# Mutations in a minibinder against a Clostridium perfringens ArsR family transcriptional regulator

Target sequence: MPKVICCESKDNILEIAIKDKYLSLKSLGLLFKLVNNENSITNRRKLKLETLDGDTSLASAFKELQKLGYLKVERNVIEQKGKIESFYKLGIFEI

Starting binder sequence: ENEEAIIFRFRRIRDPKNNRVTITLEYRVFRVNKKGEVVEEEESERQTFTAPPSQARSLIRSFIEEVLDEQGFDEESPLKIELELEEELEEQQ

Here is the predicted structure of the unmutated complex.
């Protein structure tokens, strides 16, 4: 399960996101939920239990956050263990 | 309610010049109805990385495990999981 990491101040992320006219309300809501899960392991099934949005709506919100530079899904190869480690990185990223 | 299904695909291409493999890993999540018919594709991801040939299988397995955990697929879930593994022969470049 991806771990949620904030790469920027939570307040700064949310202040910018609230003013972003290109960010849908559902994606803003997802961003708020993820920011409140910093250093947490989460999965999409757990997030779905916290919303009435369906799977397609939730997936669309993740994609929108990535497109607009609020979220990166990072998968790191750990060659010493032959494993992949995943993160939901939250921030203000260059697109 | 509808169920979710997931399909994994991978492709390996050996690079003889540096004894590494290039691995492309892909998953796709579908929503299926109670008859098992696909009603919608919900999510997909494609990743490409290089690794020593001896680690290719473990990294493919790890990617599958990470994505299954991320998506909330487990044995207690009514979710439907399909694994489609695709291996390619070594190729010259």
């Amino acid at each position: 399960m991806p771990k949620v990491i904030c790469c920027e101040s939570k307040d700064n992320i949310l202040e910018i996101a609230i003013k972003d006219k290109y960010l849908s309300l559902k994606s803003l809501g997802l961003l708020f939920k993820l920011v409140n899960n910093e250093n947490s392991i989460t999965n999409r099934r757990k997030l779905k239990l916290e919303t009435l949005d369906g799977d397609t709506s939730l997936a669309s919100a993740f994609k929108e956050l990535q497109k607009l530079g609020y979220l990166k899904v990072e998968r790191n190869v750990i060659e010493q263990k032959g494993k992949i480690e995943s993160f939901y990185k939250l921030g203000i990223f260059e697109i | 309610e509808n169920e979710e299904a997931i399909i994994f695909r991978f492709r390996r291409i050996r690079d003889p010049k540096n004894n590494r493999v290039t691995i492309t890993l892909e998953y796709r999540v579908f929503r299926v109805n109670k008859k098992g018919e696909v009603v919608e594709e919900e999510e997909s991801e494609r990743q490409t990385f290089t690794a020593p040939p001896s680690q290719a299988r473990s990294l493919i397995r790890s990617f599958i495990e990470e994505v299954l955990d991320e998506q909330g697929f487990d044995e207690e879930s009514p979710l439907k999981i399909e694994l489609e593994l695709e291996e390619e022969l070594e190729e010259q470049q």

All structures and outcomes here are computed predictions, and real binding may differ.

## 1. E4Q, E66K and E70K

In the starting design, the first template, Glu4 lies near the like-charged target Asp55, and Glu66 hydrogen-bonds to target Ser86. Binder Glu70 forms a salt bridge with target Arg75 and contacts target Pro2, Arg44 and Tyr88.

By the model, the variant is far less likely to bind. No reliable complex emerges, plausibly in part because lysine at position 70 would repel target Arg75.

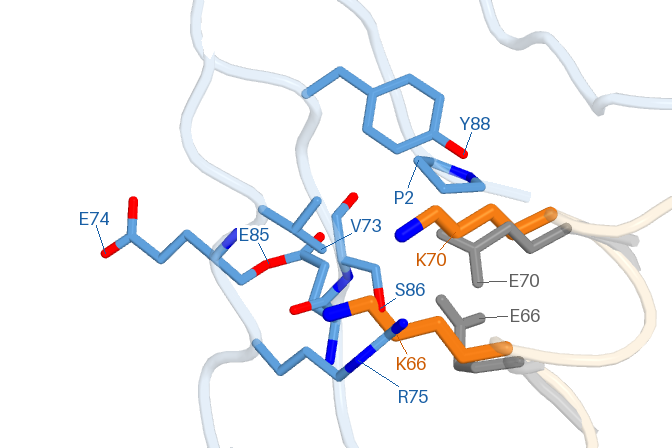
E70K and E66K are overlaid on the template's pose near target Arg75, Ser86 and Tyr88, with old side chains gray, new ones orange and target residues blue. Throughout, dashed lines are the polar contacts of just the one model drawn; the description keeps to bonds found in a majority of the models.

## 2. F49M and E76S

Binder Phe49, on the third strand, rests against target Val77 and Ile84, while loop residue Glu76 makes no lasting contact.

The pair is predicted to boost binding, and the variant becomes the template. Met49 retains only target Val77, Ser76 stays free, and binder Asp69 gains hydrogen bonds to target Met1 and Asn43. Flexible methionine may let the binder settle better, though neither mutation is tested alone.

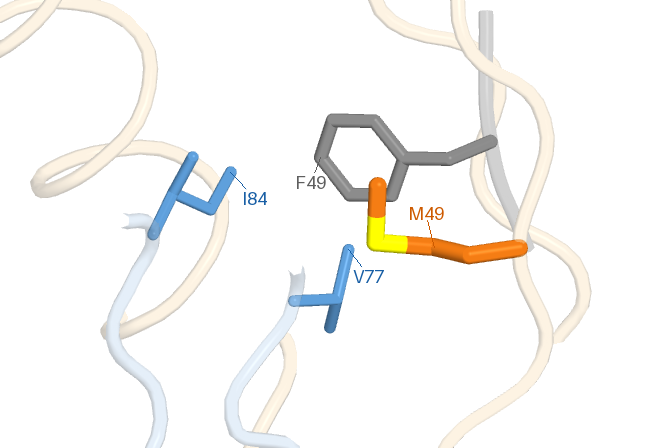
F49M is shown beside target Val77 and Ile84.

## 3. E41Q, Q47M and A51V

On the binder's third strand, Gln47 lies against target Arg75, while Glu41 and Ala51 graze target Lys63 and Glu79, respectively.

The modelled interaction gets stronger, and all three mutations are carried forward. Met47 keeps the contact with target Arg75, Val51 rests on target Glu79, and Gln41 has no stable partner. The nonpolar replacements may suit the hydrocarbon stems of these charged target residues.

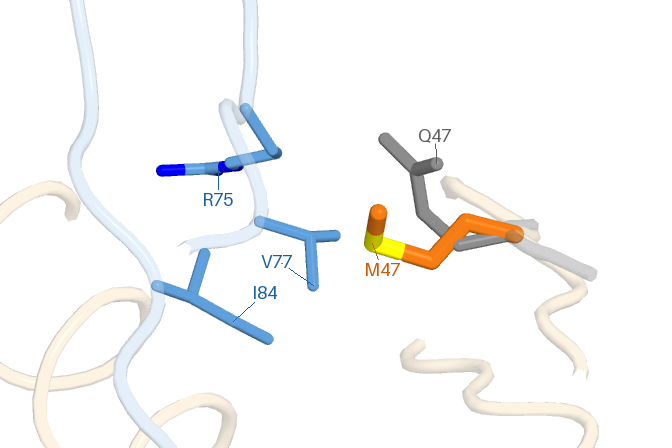
Q47M is shown with target Arg75, Val77 and Ile84.

## 4. E4F and E66Q

Binder Glu4 only brushes target Ala59. Glu66, on the first helix, touches target Ile84 and hydrogen-bonds to target Ser86.

This variant is predicted to bind more weakly and is dropped. Phe4 meets target Asp55, and Gln66 hydrogen-bonds to target Ile84 and Ser86. The cost may lie elsewhere, as binder Glu70 loses its salt bridge to target Arg44 and hydrogen bond to target Tyr88.

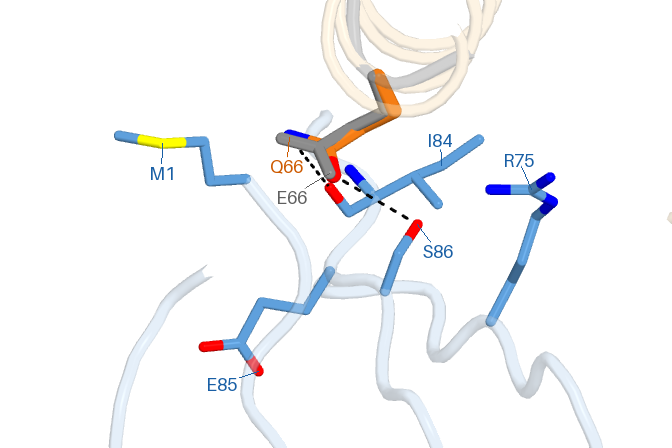
E66Q is shown near target Ile84, Glu85 and Ser86.

## 5. E42D, S62Q and V67W

Binder Glu42 makes a backbone hydrogen bond to target Lys63. In the helix, Ser62 touches target Lys83 and bonds to the backbone of target Ile84, while Val67 skims target Arg75.

Together the mutations are predicted to be very harmful. The binder shifts, Asp42 disengages, and Glu43 loses its salt bridge to target Arg44, although Gln62 adds a bond to target Gly82. Trp67 gains no contact, and the added bulk on the helix may force the shift.

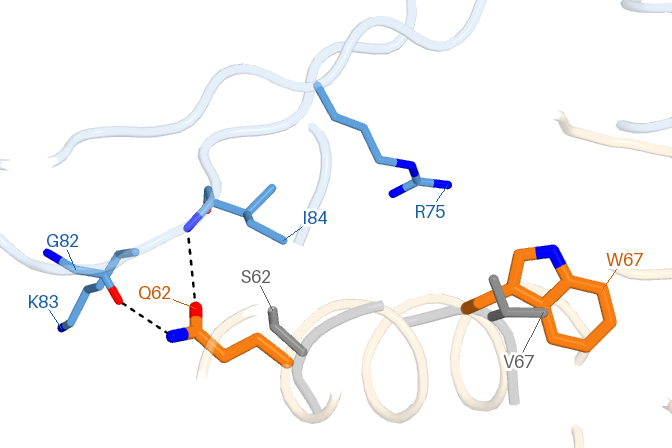
S62Q and V67W are shown near target Arg75, Lys83 and Ile84, with the template overlaid on the variant's pose.

## 6. L25R and E70D

Binder Leu25, on the second strand, hardly reaches target Ile84. Glu70 forms salt bridges with target Arg44 and Arg75 and hydrogen-bonds to target Tyr88.

The modelled interaction gets much weaker, with no dependable placement of the binder. Aspartate may be too short for this network, and arginine may disturb nonpolar packing around position 25.

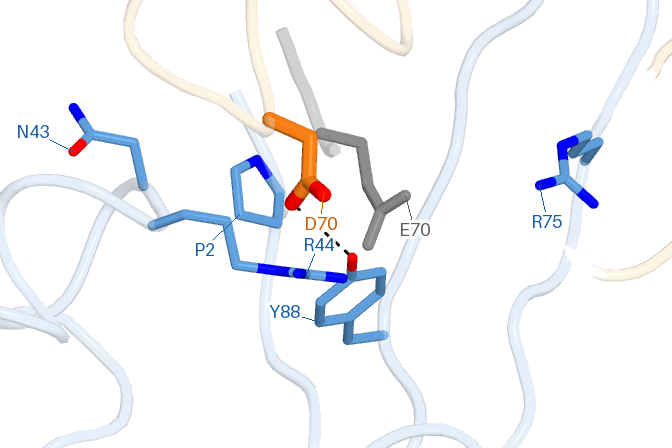
E70D is shown among target Arg44, Arg75 and Tyr88.

## 7. E43Q, E70A and G72S

Binder Glu43 pairs with target Arg44, Glu70 with target Arg44 and Arg75, and loop residue Gly72 lightly touches target Arg44 and Arg45.

The set is predicted to diminish binding. Gln43 merely grazes target Gln66, Ala70 contacts target Pro2 and Tyr88, and Ser72 remains peripheral. Removing carboxylates opposite the target's arginines is the likely cost.

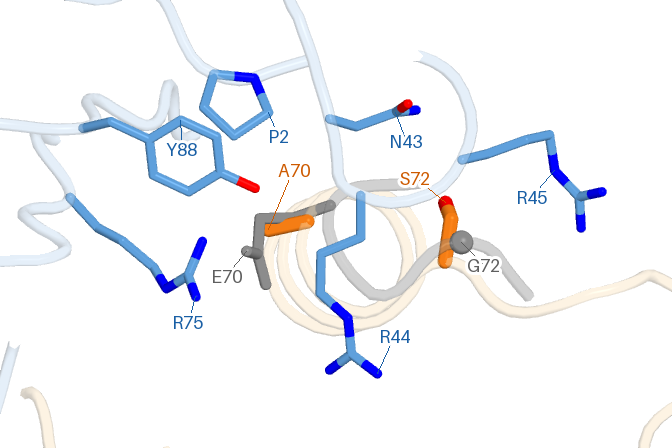
E70A and G72S are shown with target Arg44, Arg45 and Tyr88.

## 8. Q55E and Q71V

At opposite ends of the binder's helix, Gln55 hydrogen-bonds to the backbone of target Gly82 and Gln71 brushes target Arg44.

The model rates this variant less likely to bind. Glu55 trades the hydrogen bond for contact with target Gln80, and binder Val51 leaves target Glu79. A negative charge may be unwelcome so near that target glutamate.

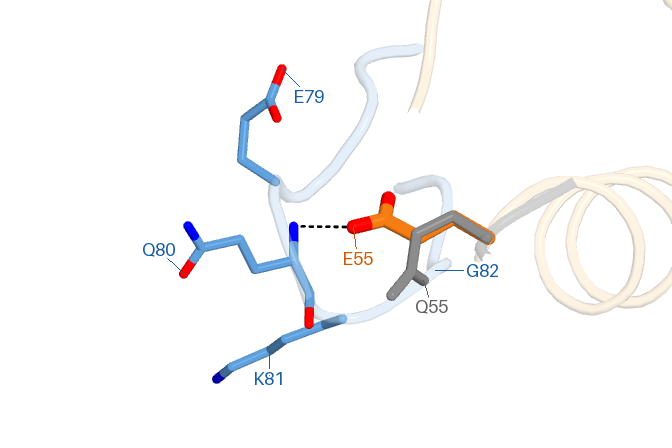
Q55E is shown beside target Glu79, Gln80 and Gly82.

## 9. L59I and D74E

Binder Leu59, in the helix, covers target Gly82, Lys83 and Ile84. Loop residue Asp74 forms a salt bridge with target Arg45.

Weaker binding is predicted, although both mutations are conservative. Ile59 stays engaged, touching target Val77, Gly82 and Ile84, but Glu74 loses the salt bridge. That loss may explain the result, since ion pairs depend on geometry as well as charge.

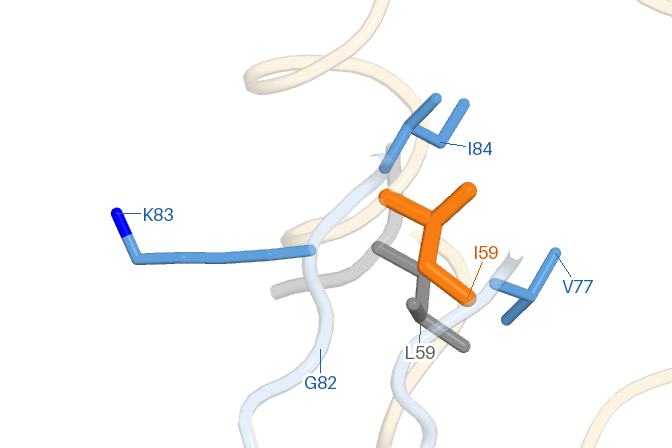
L59I is shown against target Val77, Gly82 and Ile84.

## 10. E45R, L59Q and Q71Y

Binder Glu45 forms a salt bridge with target Arg75, Leu59 lies along target Gly82 to Ile84, and Gln71 grazes target Arg44.

The combination is predicted to diminish binding sharply, and the model finds no convincing complex. Arg45 of the binder would probably repel target Arg75, while Gln59 puts a polar amide where leucine packed.

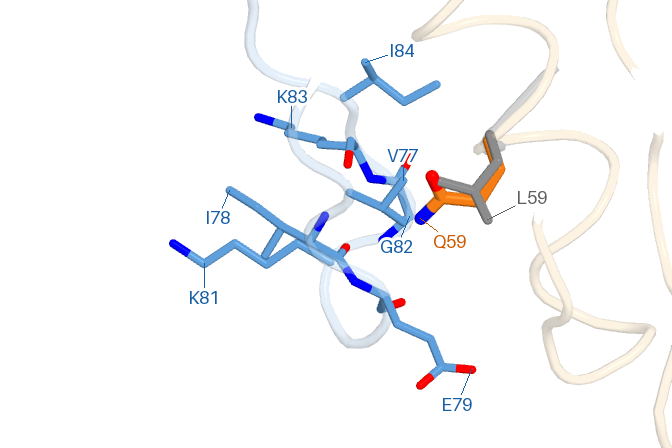
L59Q is overlaid on the template's pose near target Val77, Gly82 and Ile84.

## 11. E43Y and D69N

Binder Glu43 pairs with target Arg44, and Asp69 hydrogen-bonds to target Met1 and Asn43.

These mutations are predicted to be harmful, so variant 3 remains the template. Tyr43 leans on target Arg44 and bonds to the backbone of target Ala59, while Asn69 loses the side-chain hydrogen bonds. Neither binder position 43 nor Glu70 now forms a salt bridge with target Arg44, which probably outweighs the new packing.

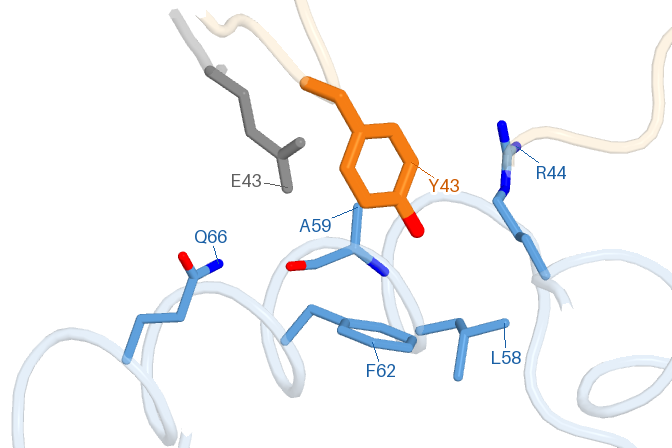
E43Y is shown with target Arg44, Ala59 and Phe62.

## 12. E4R, R9H and Q55K

On the binder's first strand, Glu4 skims target Ala59 and Arg9 has no persistent contact. Gln55 bonds to the backbone of target Gly82.

The variant is predicted to bind more tightly and becomes the template. Arg4 lies against target Asp55, despite the nearby positive charge of target Arg44. Lys55 touches target Gln80 and bonds to its backbone, while His9 stays off the interface. Positive charges may complement target Asp55 and Glu79, but the contributions cannot be separated.

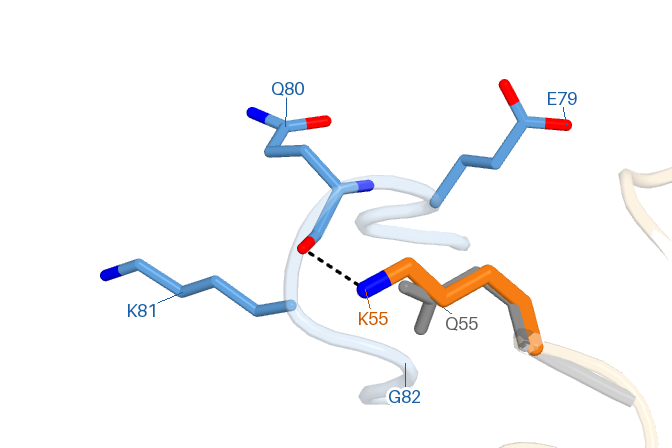
Q55K is shown beside target Glu79, Gln80 and Gly82.

## 13. E43S and E66F

Binder Glu43 pairs with target Arg44. Glu66 touches target Glu85 and hydrogen-bonds to the backbone and side chain of target Ser86.

Binding becomes far less likely by the model, which cannot place the binder reliably. The probable reasons are that serine cannot form the salt bridge and the phenyl ring cannot replace the hydrogen bonds.

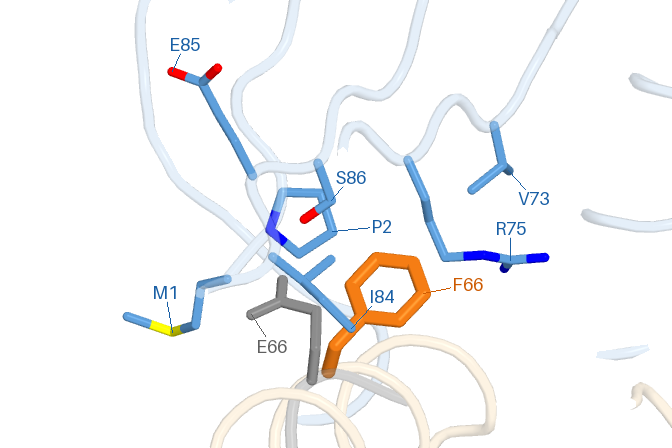
E66F is shown near target Ile84, Glu85 and Ser86.

## 14. F63V and E70D

In the binder's helix, Phe63 rests on target Ile84, and Glu70 links target Pro2, Arg44, Arg75 and Tyr88.

The modelled interaction gets weaker. Val63 still touches target Ile84. Asp70 keeps the salt bridge to target Arg75 but loses that to target Arg44, along with contact to target Tyr88, consistent with its shorter reach. The larger drop in variant 6 suggests that L25R added harm there, although the templates differ.

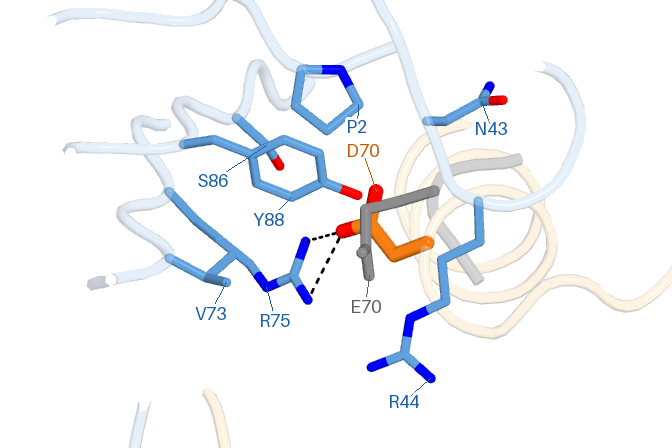
E70D is shown with target Pro2, Arg44, Arg75 and Tyr88.

## 15. M47V, F63L and F73Y

Binder Met47 lies against target Arg75 and Phe63 against target Ile84, while Phe73 makes a backbone hydrogen bond to target Arg45.

The mutations are predicted to diminish binding. Val47 and Leu63 keep their partners, and Leu63 also reaches target Arg75, but Tyr73 disengages. Binder Tyr27 loses its hydrogen bond to target Arg75 and binder Glu45 its packing there, so the smaller side chains may reshape that site unfavorably.

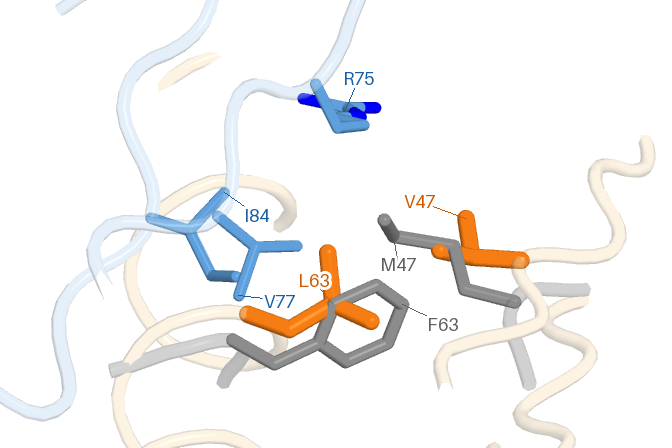
F63L and M47V are shown around target Arg75, Val77 and Ile84.

## 16. R31A and E66P

Binder Arg31, on the second strand, touches target Thr56, and Glu66 hydrogen-bonds to target Ser86.

Much weaker binding is predicted. Ala31 loses contact, Pro66 scarcely reaches target Ser86, and binder Glu43 loses its salt bridge to target Arg44. Besides removing hydrogen bonds, proline probably distorts the helix.

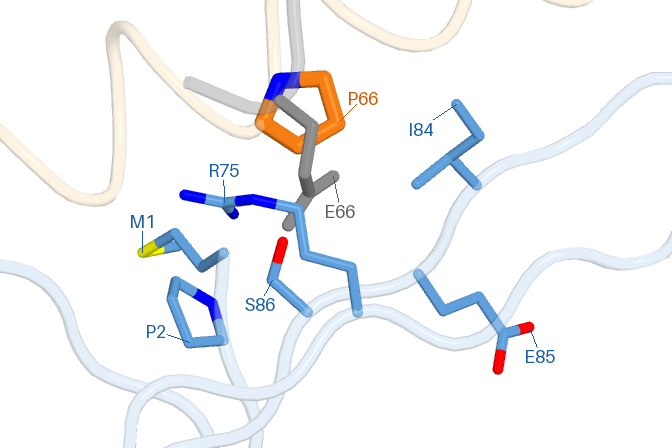
E66P is shown near target Ile84, Glu85 and Ser86.

## What the predictions favor

The best design is variant 12, which carries E4R, R9H, E41Q, Q47M, F49M, A51V, Q55K and E76S. Its interface is modelled with confidence, and it is predicted to bind far more tightly than the starting design.

Final sequence: ENERAIIFHFRRIRDPKNNRVTITLEYRVFRVNKKGEVVEQEESERMTMTVPPSKARSLIRSFIEEVLDEQGFDESSPLKIELELEEELEEQQ

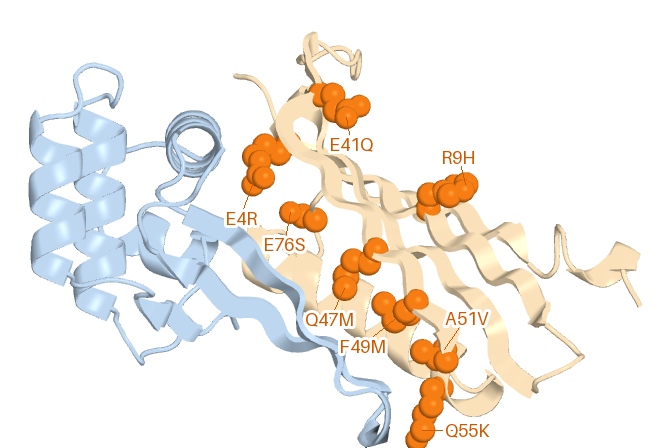
The whole complex shows the target in pale blue, the binder in pale orange and the mutated side chains as orange spheres.

The binder's third strand and first helix carry most of the interface. Because mutations always come in groups, preferences at single positions are inferences. The predictions favor glutamates at binder positions 43, 45 and 70, facing target Arg44 and Arg75, with Glu66 bonding to target Ser86 and Asp69 to target Met1 and Asn43.

They also favor nonpolar side chains, namely binder Met47, Met49, Val51, Leu59 and Phe63, over the target stretch from Arg75 to Ile84, and positive ones at binder positions 4 and 55. They disfavor reversing, neutralizing or resizing the interface acids, adding polarity at positions 25 or 59, enlarging positions 62 and 67 together, and placing proline within the helix.